The target is the ribosome association toxin RatA from Chloroflexota.

Target sequence: MYTLQYERVIQAPPDVVWAVISDVERYAEYAPNLSKAVKTSDSTTPTRTCWDTDGRSWNEACVMWEEGEGYAYLVDTTPGDYPYPVTQLKGTWTMQPRQDGVLVTMRFDMTFKYPVPIAWLLFRLGARGFYKTIAELMDNWEAEMLKRARLRRAA

Starting nanobody, numbered sequentially like the target: QVQLQESGGGLVQPGGSLRLSCAASGLTDSIYIMSWYRQAPGKERELVATTLNSYSSQQYADSVKGRFTISRDNAKNTVSLQMNSLKPEDTAVYYCNLLLFRGGRTDTYWGQGTQVTVSS

Predicted complex (target, then binder):
């Protein structure tokens, strides 16, 4: 099991932060590696489909939702055309109000489909590019949060 | 298209040496992992040695440490496995594997295998 975690303190009201991060269908507007994300079920196990920028798609299931606090998606890696070398991938997005702003955390837990020596090499190879992607996602989220906060103050 | 050509297998007595070679063709300017696997009769395929083309990052199965050495020639896109102090339990079909890494994705390629037999 390998873990990547990224966090940032955002200078925006907690309800603005939650409104942006919880809009899971607009996730692809902020994530530079995705072109589209669409909710596909509102059942007891809500799902969404994501497309990467090369047009490959996969399904994800919401496995945790705590209103105003966070959510988690478990990726369905079982289709034979799933593009990444993982057998398990879980993303967790949380926020925590603090005195210095709102702490937003993204955590990704993964297992690779290769033996441990190769899994470790793949993890090292991918980590820098992965951190660049989630830092850009956070930049885009922060820009939207700050924009909404400014517009609300001016109104 | 990426293709792998293995060579260097054969019959050797216990304590002897063999050198396996795997040449990759059809590669572009990419990061890749080259590995040797082996499969003995009635057993599952197991990783023997692996290396990354960009860094010195050789890894070995415990059963071959100190006896086997993986090396690469990036100019020829070739990896070699020097096998010393061979034992009968090293008898297997040895497979070259190449794993291309691009944008977080992997593509996997296998050689056809080369037989190594260690017998007195």
């Amino acid at each position: 099991m390998y873990t990547l975690q990224y966090e940032r303190v955002i200078q925006a009201p907690p309800d603005v932060v939650w409104a942006v991060i919880s809009d899971v269908e607009r996730y692809a507007e902020y994530a530079p590696n995705l072109s589209k994300a669409v909710k596909t079920s509102d059942s007891t196990t809500p799902t969404r489909t994501c497309w990467d920028t090369d047009g490959r798609s996969w399904n994800e299931a919401c496995v945790m939702w705590e209103e105003g606090e966070g959510y988690a998606y478990l990726v369905d890696t079982t289709p034979g055309d799933y593009p990444y070398p993982v057998t398990q991938l879980k993303g967790t997005w949380t926020m925590q109000p603090r005195q210095d702003g709102v702490l937003v955390t993204m955590r990704f837990d993964m297992t690779f489909k290769y033996p441990v020596p190769i899994a470790w090499l793949l993890f090292r190879l991918g980590a820098r590019g992965f951190y660049k992607t989630i830092a850009e996602l956070m930049d885009n989220w922060e820009a939207e949060m700050l924009k909404r906060a400014r517009l609300r103050r001016a109104a | 298209q990426v293709q792998l050509q293995e060579s260097g297998g054969g019959l050797v007595q216990p304590g002897g040496s063999l050198r396996l070679s795997c040449a990759a063709s059809g590669l572009t300017d990419s990061i890749y992992i080259m590995s040797w696997y082996r499969q003995a009769p009635g057993k599952e395929r197991e990783l023997v040695a692996t290396t990354l083309n960009s860094y010195s990052s050789q890894q070995y199965a415990d059963s071959v440490k100190g006896r086997f050495t993986i090396s690469r020639d990036n100019a020829k896109n070739t990896v070699s496995l020097q096998m010393n102090s061979l034992k009968p339990e090293d008898t297997a079909v040895y497979y070259c594997n190449l794993l291309l890494f691009r944008g977080g994705r992997t593509d996997t390629y296998w050689g056809q295998g080369t037989q190594v037999t260690v017998s007195s």

All structures and binding effects described here are computed estimates, and none has been tested by experiment.

Design 1. What happens when the binder's Ser57, in CDR2, is mutated to Glu?

Result: Predicted affinity is about the same. Ser57 only grazes the target's Leu121, whereas Glu forms a salt bridge with its Arg124. The cost of shedding water may offset the attraction between the charges. The starting sequence remains the best design so far.

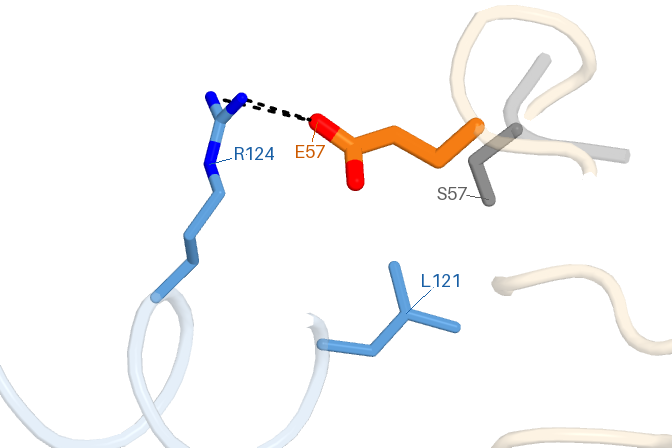
Ser57 to Glu near Leu121 and Arg124, with the old side chain gray, the new one orange and target residues blue. Each close-up shows one of several predicted models, with close polar atoms joined by dashes; the text follows the consensus of the predictions, so the two can differ.

Design 2. How does the binder fare with Ser35 to Tyr in CDR1 and Gln59 to Val in CDR2?

Result: The pair is predicted to weaken binding. Originally, Ser35 brushes the target's Ile118 and Gln59 rests on its Pro117. The mutant cannot be placed reliably on the target, so there are no new contacts to explain the loss. Neither mutation is kept.

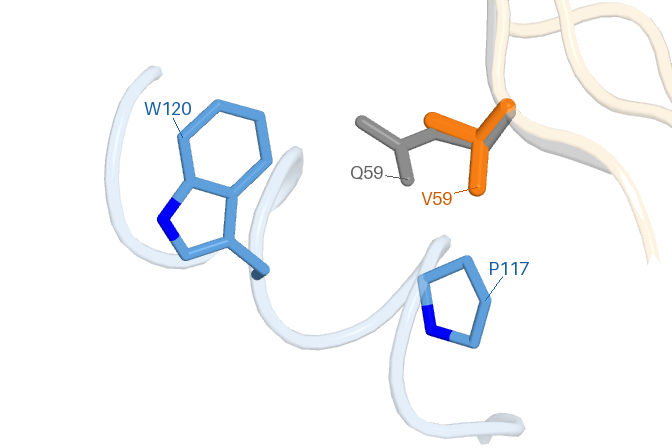
Gln59 to Val, overlaid on the earlier pose, with the target's Pro117 and Trp120.

Design 3. What does Leu52 to Asp do in the binder's CDR2?

Result: It is predicted to improve binding. Leu52 lies against the target's Leu125, while Asp meets Leu121 on the same helix. The binder's Tyr55 now settles against the target's Arg124 and Leu125, although its Thr106 loses a hydrogen bond to the target's Tyr114. Asp is an unlikely partner for leucine, so the benefit may be indirect, coming from how the loop presents Tyr55. This becomes the best design so far.

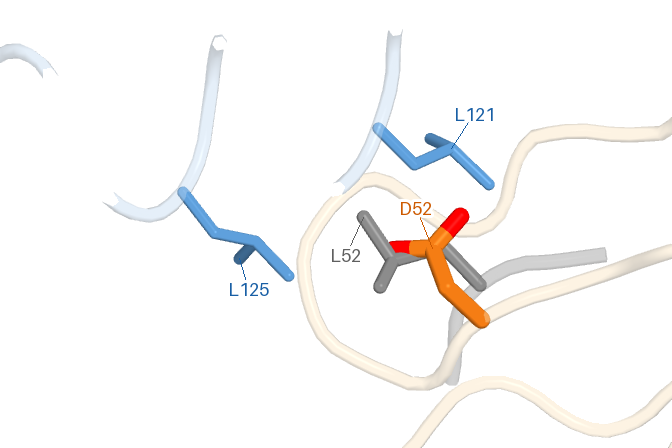
Leu52 to Asp beside the target's Leu121 and Leu125.

Design 4. With Asp52 in place, what follows from the binder mutations Ser57 to Asn and, in CDR3, Gly104 to Ser?

Result: Predicted affinity is much lower. Both original residues make only glancing contact, Ser57 with the target's Leu121 and Gly104 with its Tyr84 and Pro85. The mutant has no dependable modeled position. Glycine may allow a loop shape that serine resists, but this pair cannot establish that. Design 3 stays ahead.

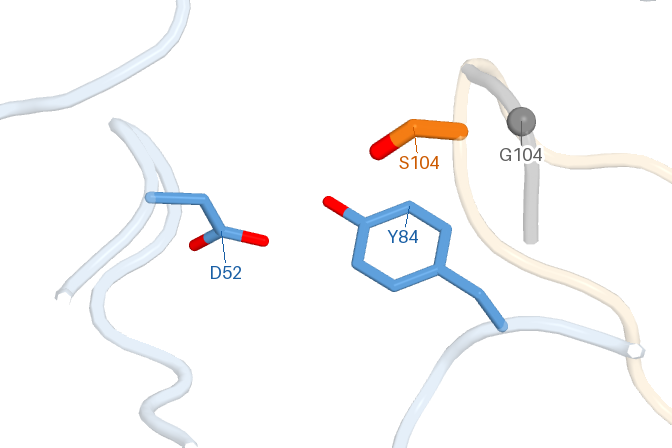
Gly104 to Ser, overlaid on the earlier pose, with the target's Asp52 and Tyr84.

Design 5. What if the binder takes Tyr55 to Gly in CDR2 and Thr106 to Val in CDR3?

Result: These mutations are predicted to impair binding. Tyr55 lies along the target's Arg124 and Leu125 and hydrogen-bonds to the Arg124 backbone, while Gly holds no lasting contact. Val106 keeps threonine's contact with the target's Pro85 and adds Leu122. The binder's Arg105 also loses its salt bridge to the target's Asp52. The losses seem to outweigh the added nonpolar contact, and the pair is dropped.

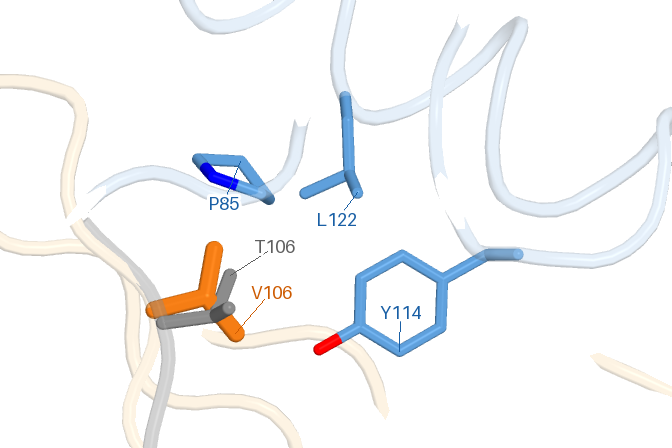
Thr106 to Val among the target's Pro85, Tyr114 and Leu122.

Design 6. How does Thr106 to Val fare when paired with Arg105 to Ala, its neighbor in the binder's CDR3?

Result: This combination is predicted to strengthen binding. Arg105 forms salt bridges with the target's Asp52 and Asp54, but also sits close to the positive charge of its Arg56. Ala gives up both the bridges and the repulsion while still touching the target's Pro83 and Tyr84. Val106 stays on the target's Pro85, and the binder's Phe101 loses contact with Leu122. Nonpolar side chains may suit this proline-containing loop better, though the credit cannot be divided. Both mutations join Asp52 in the best design so far.

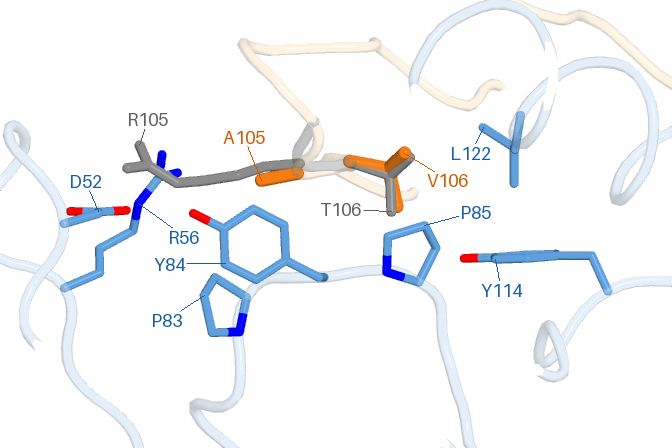
Arg105 to Ala and Thr106 to Val, with the target's Asp52, Arg56, Pro83, Tyr84, Pro85, Tyr114 and Leu122.

Design 7. What is the effect of Phe101 to Gln and Ala105 to Ser, both in the binder's CDR3?

Result: They are predicted to weaken binding greatly. Phe101 covers the target's Leu125 and Gly126, whereas Gln hardly reaches Leu125. Ser105 retains the target's Pro83 but loses Tyr84, and a hydrogen bond from the binder's Ser54 to the target's Arg128 disappears. Polar groups probably make poor partners for these largely nonpolar surfaces. Design 6 is retained.

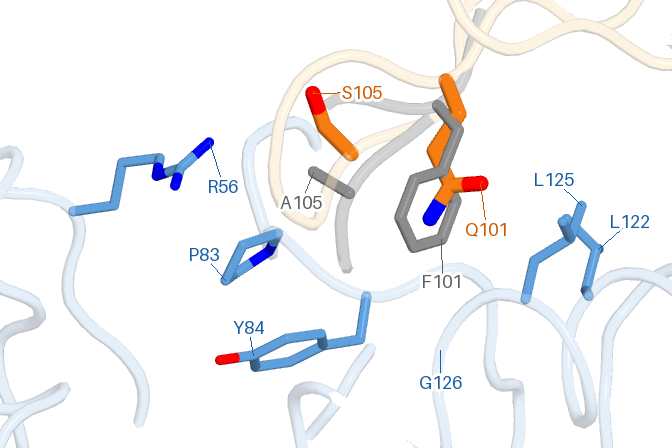
Phe101 to Gln and Ala105 to Ser, with the target's Arg56, Pro83, Tyr84, Leu122, Leu125 and Gly126.

Design 8. How does the binder respond to Thr50 to Leu and Tyr55 to Ala in CDR2?

Result: Predicted affinity falls sharply. Thr50 touches the target's Ile118, while Leu meets Pro117 instead, and the binder's Gln59 loses its own contact with that proline. Ala55 keeps none of tyrosine's hold on the target's Arg124 and Leu125, and the Ser54 bond to the target's Arg128 is lost. CDR2 appears to fit the helix less well, and both mutations are discarded.

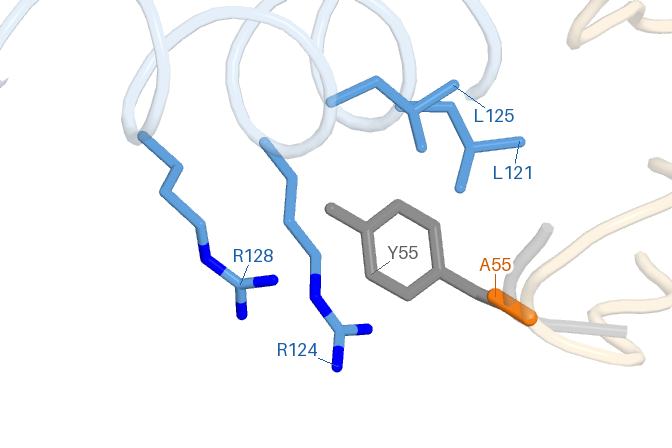
Tyr55 to Ala, with the target's Leu121, Arg124, Leu125 and Arg128.

Design 9. What comes of Tyr55 to Asp together with Gln59 to Ile in the binder's CDR2?

Result: Predicted affinity is lower. Asp55 replaces the ring's packing with a salt bridge to the target's Arg124, and Ile59 meets Trp120 and Leu121 instead of Pro117. The binder's Asp52 gains the target's Leu125, and its Phe101 and Val106 gain Leu122. However, framework residues Tyr37 and Leu47 lose the target's Ile118 and Pro115, respectively. The new contacts apparently do not repay the old ones, so design 6 stands.

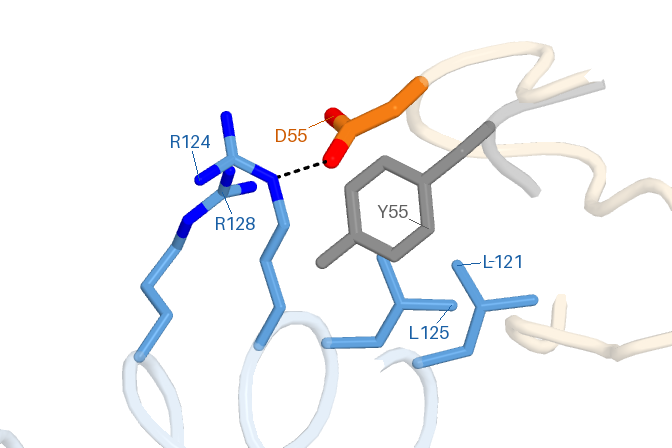
Tyr55 to Asp, with the target's Leu121, Arg124, Leu125 and Arg128.

Design 10. What happens with the binder mutations Ile31 to Leu in CDR1 and Tyr55 to Phe?

Result: The pair is predicted to impair binding. Ile31 sits against the target's Leu125, which Leu only skims. Phe55 preserves the contacts with the target's Arg124 and Leu125 and adds Arg128. The looser fit at position 31 or the missing tyrosine hydroxyl could be responsible. Neither mutation is carried forward.

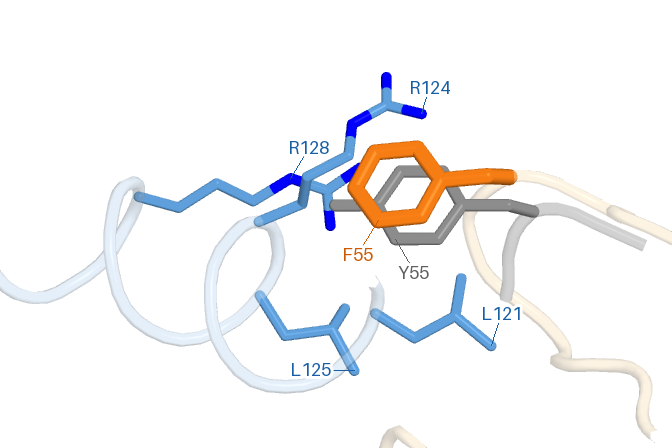
Tyr55 to Phe, with the target's Leu121, Arg124, Leu125 and Arg128.

Design 11. What do Tyr55 to Pro and Phe101 to Leu do to the binder?

Result: Predicted binding is essentially unchanged. Pro55 has no stable target contact, and Leu101 keeps the target's Leu125 while exchanging Gly126 for Leu122. The binder's Asp52 leaves the target's Leu121 for a salt bridge with Arg124, and its Thr50 gains Pro117 and Leu121. The Ser54 bond to the target's Arg128 goes. These rearrangements may compensate for the missing tyrosine, but design 6 remains the best design so far.

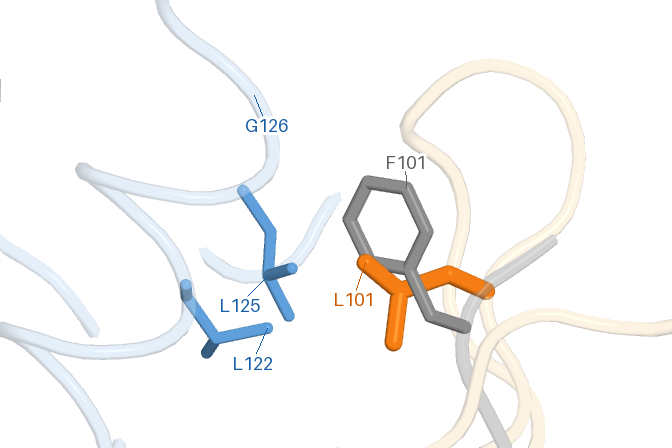
Phe101 to Leu beside the target's Leu122, Leu125 and Gly126.

Design 12. What about Ser57 to Ala alone in the binder's CDR2?

Result: The mutation leaves predicted affinity about level. Like Ser, Ala only brushes the target's Leu121. The binder's Thr50 gains contact with the target's Pro117, and its Gln59 hydrogen-bonds to that proline's backbone, to no clear advantage. The serine hydroxyl seems dispensable, but Ala is not adopted.

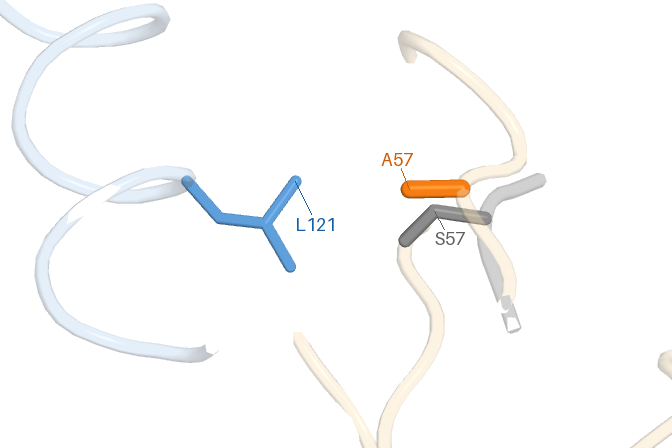
Ser57 to Ala near the target's Leu121.

Design 13. How does the binder fare with Ser57 to Glu combined with Ala105 to Leu?

Result: Predicted affinity is higher. Glu57 again trades a light touch on the target's Leu121 for a salt bridge with Arg124. Leu105 keeps the target's Pro83 and Tyr84 and extends to Arg56 without bringing a positive charge. The binder's Val106 gains the target's Leu122, while Ser54 loses its bond to Arg128. Glu57 alone was neutral in design 1, which points toward Leu105, although the background differs. Both enter the best design so far.

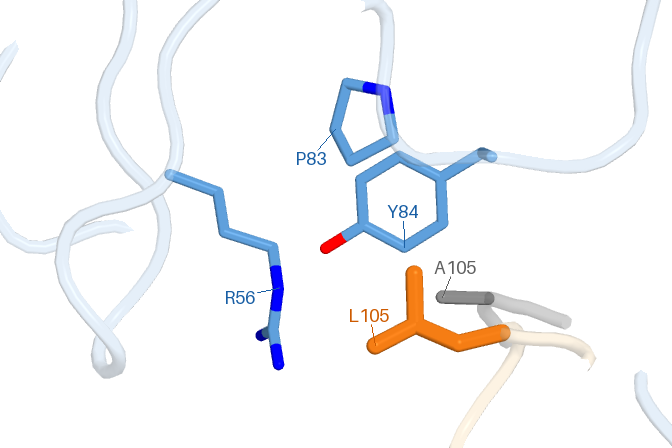
Ala105 to Leu against the target's Arg56, Pro83 and Tyr84.

Design 14. What follows from Ser35 to Gly and Asp52 to Leu in the binder?

Result: Together they are predicted to impair binding severely. Beforehand, Ser35 lightly touches the target's Ile118 and Asp52 rests against its Leu121. No trustworthy complex emerges for the mutant. Restoring Leu52 undoes the mutation of design 3, which may account for some of the loss, but Gly35 could contribute too. Design 13 is kept.

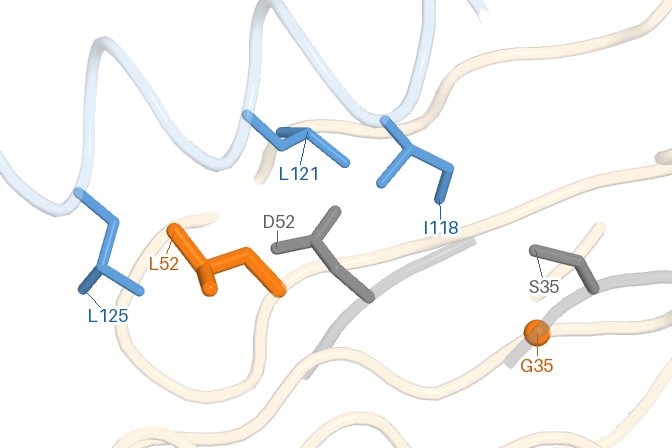
Asp52 to Leu and Ser35 to Gly, with the target's Ile118, Leu121 and Leu125.

Design 15. What is the effect of Phe101 to Met and Leu105 to Gln in the binder's CDR3?

Result: Predicted affinity is far lower. The binder adopts a different pose, with Met101 on the target's Asn59, Ala61 and Asp76 rather than Leu125 and Gly126. Gln105 abandons the target's Arg56, Pro83 and Tyr84 and just grazes Asp76. The original residues may jointly anchor CDR3, and both are retained.

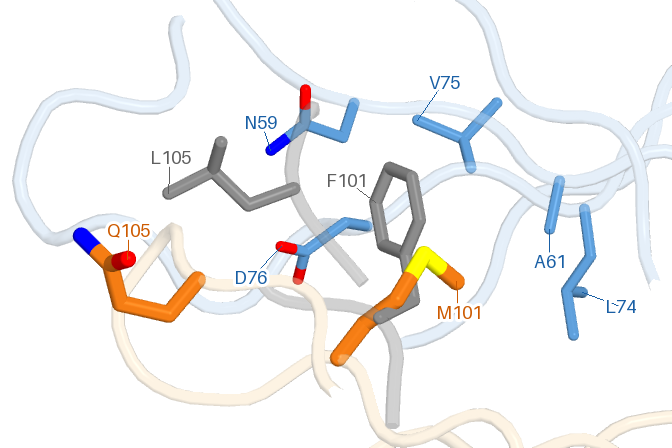
Phe101 to Met and Leu105 to Gln, with the old binder overlaid on the new pose near the target's Asn59, Ala61, Leu74, Val75 and Asp76.

Design 16. What does the binder's Phe101 to Tyr do on its own?

Result: It makes little difference to predicted binding. Tyr keeps the target's Leu125, adds Leu122 and replaces packing against Gly126 with a hydrogen bond to its backbone. The ring probably does the same job, with the new bond merely replacing bonds to water. Design 13 stays ahead.

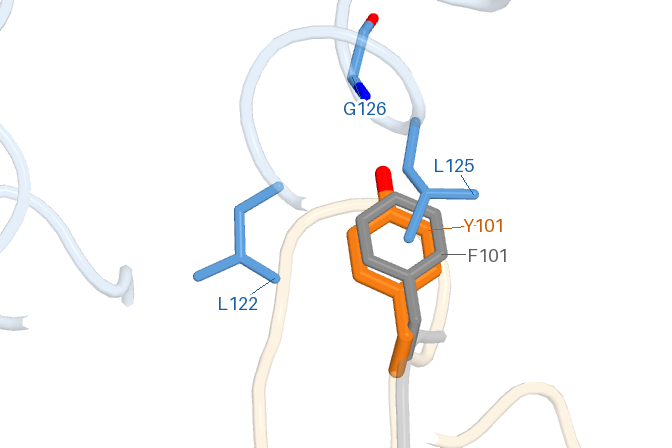
Phe101 to Tyr beside the target's Leu122, Leu125 and Gly126.

Design 17. What does the binder's Tyr55 to Gly do on its own?

Result: It is predicted to weaken binding. Here Tyr55 spans the target's Leu121, Arg124 and Leu125 and hydrogen-bonds to the Arg124 backbone, and Gly sustains none of this. The binder's Ile33 also loses the target's Ile118, and its Phe101 loses Gly126. Relief of a like-charge approach between the binder's Arg102 and the target's Arg56 apparently cannot compensate. This single mutation supports a real role for Tyr55, which is kept.

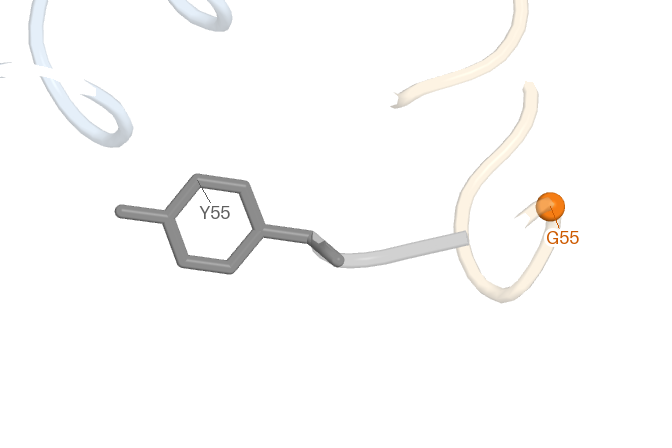
Tyr55 to Gly, with the old binder overlaid on the new pose and no target residue close enough to draw.

Design 18. How does the binder respond to Leu99 to Lys in CDR3?

Result: The mutation is predicted to weaken binding greatly. Lys keeps leucine's contact with the target's Tyr114 and adds Ile118, while the binder's Tyr55 loses the target's Leu121. The likely problem is a charge placed among hydrophobic side chains with no acidic partner. Leu99 stays.

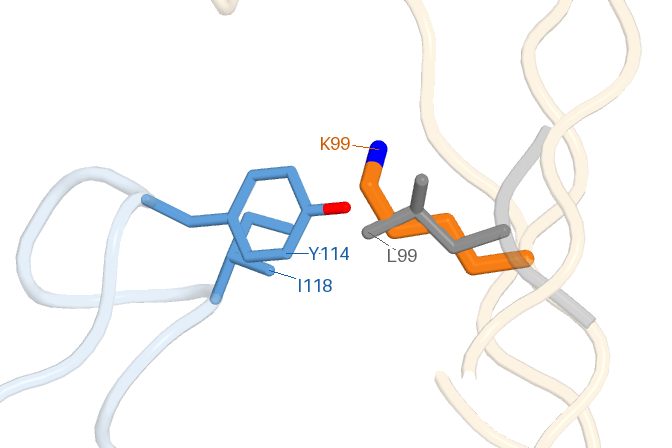
Leu99 to Lys beside the target's Tyr114 and Ile118.

The best design overall is design 13, which differs from the start by Leu52 to Asp, Ser57 to Glu, Arg105 to Leu and Thr106 to Val. Its predicted affinity is much higher, and its interface is modeled with confidence.

Final sequence: QVQLQESGGGLVQPGGSLRLSCAASGLTDSIYIMSWYRQAPGKERELVATTDNSYSEQQYADSVKGRFTISRDNAKNTVSLQMNSLKPEDTAVYYCNLLLFRGGLVDTYWGQGTQVTVSS

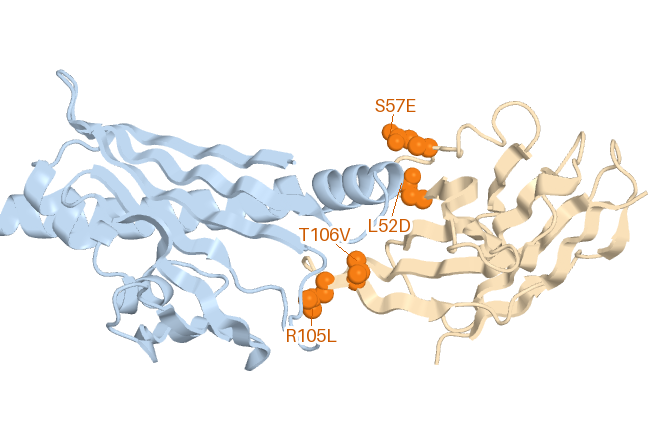
The final complex, with the target pale blue, the binder pale orange and the mutated side chains as orange spheres.

The predictions favor a binder that covers the target's hydrophobic helix, from Pro117 to Gly126, and the loops beside it. The binder's Ile31, Ile33, Leu47, Thr50 and Gln59 line this surface, and no design that altered positions 31, 50 or 59 did as well as its parent. Asp is preferred to Leu at 52. Tyr55 supplies a ring and a hydrogen bond near the target's Arg124, and its replacement was tolerated only as Pro alongside Leu101. Position 57 accepts Ser, Ala or Glu.

In the binder's CDR3, the models favor Leu99 against the target's Tyr114, a bulky side chain such as Phe or Tyr at 101 over Leu125, and nonpolar Leu105 and Val106 along Pro83 to Pro85. They argue against a charge at 99 and, from paired mutations, against polar residues at 105, Gln or Met at 101, and changes to Ser35 or Gly104. An added salt bridge alone brings no assured gain in predicted affinity.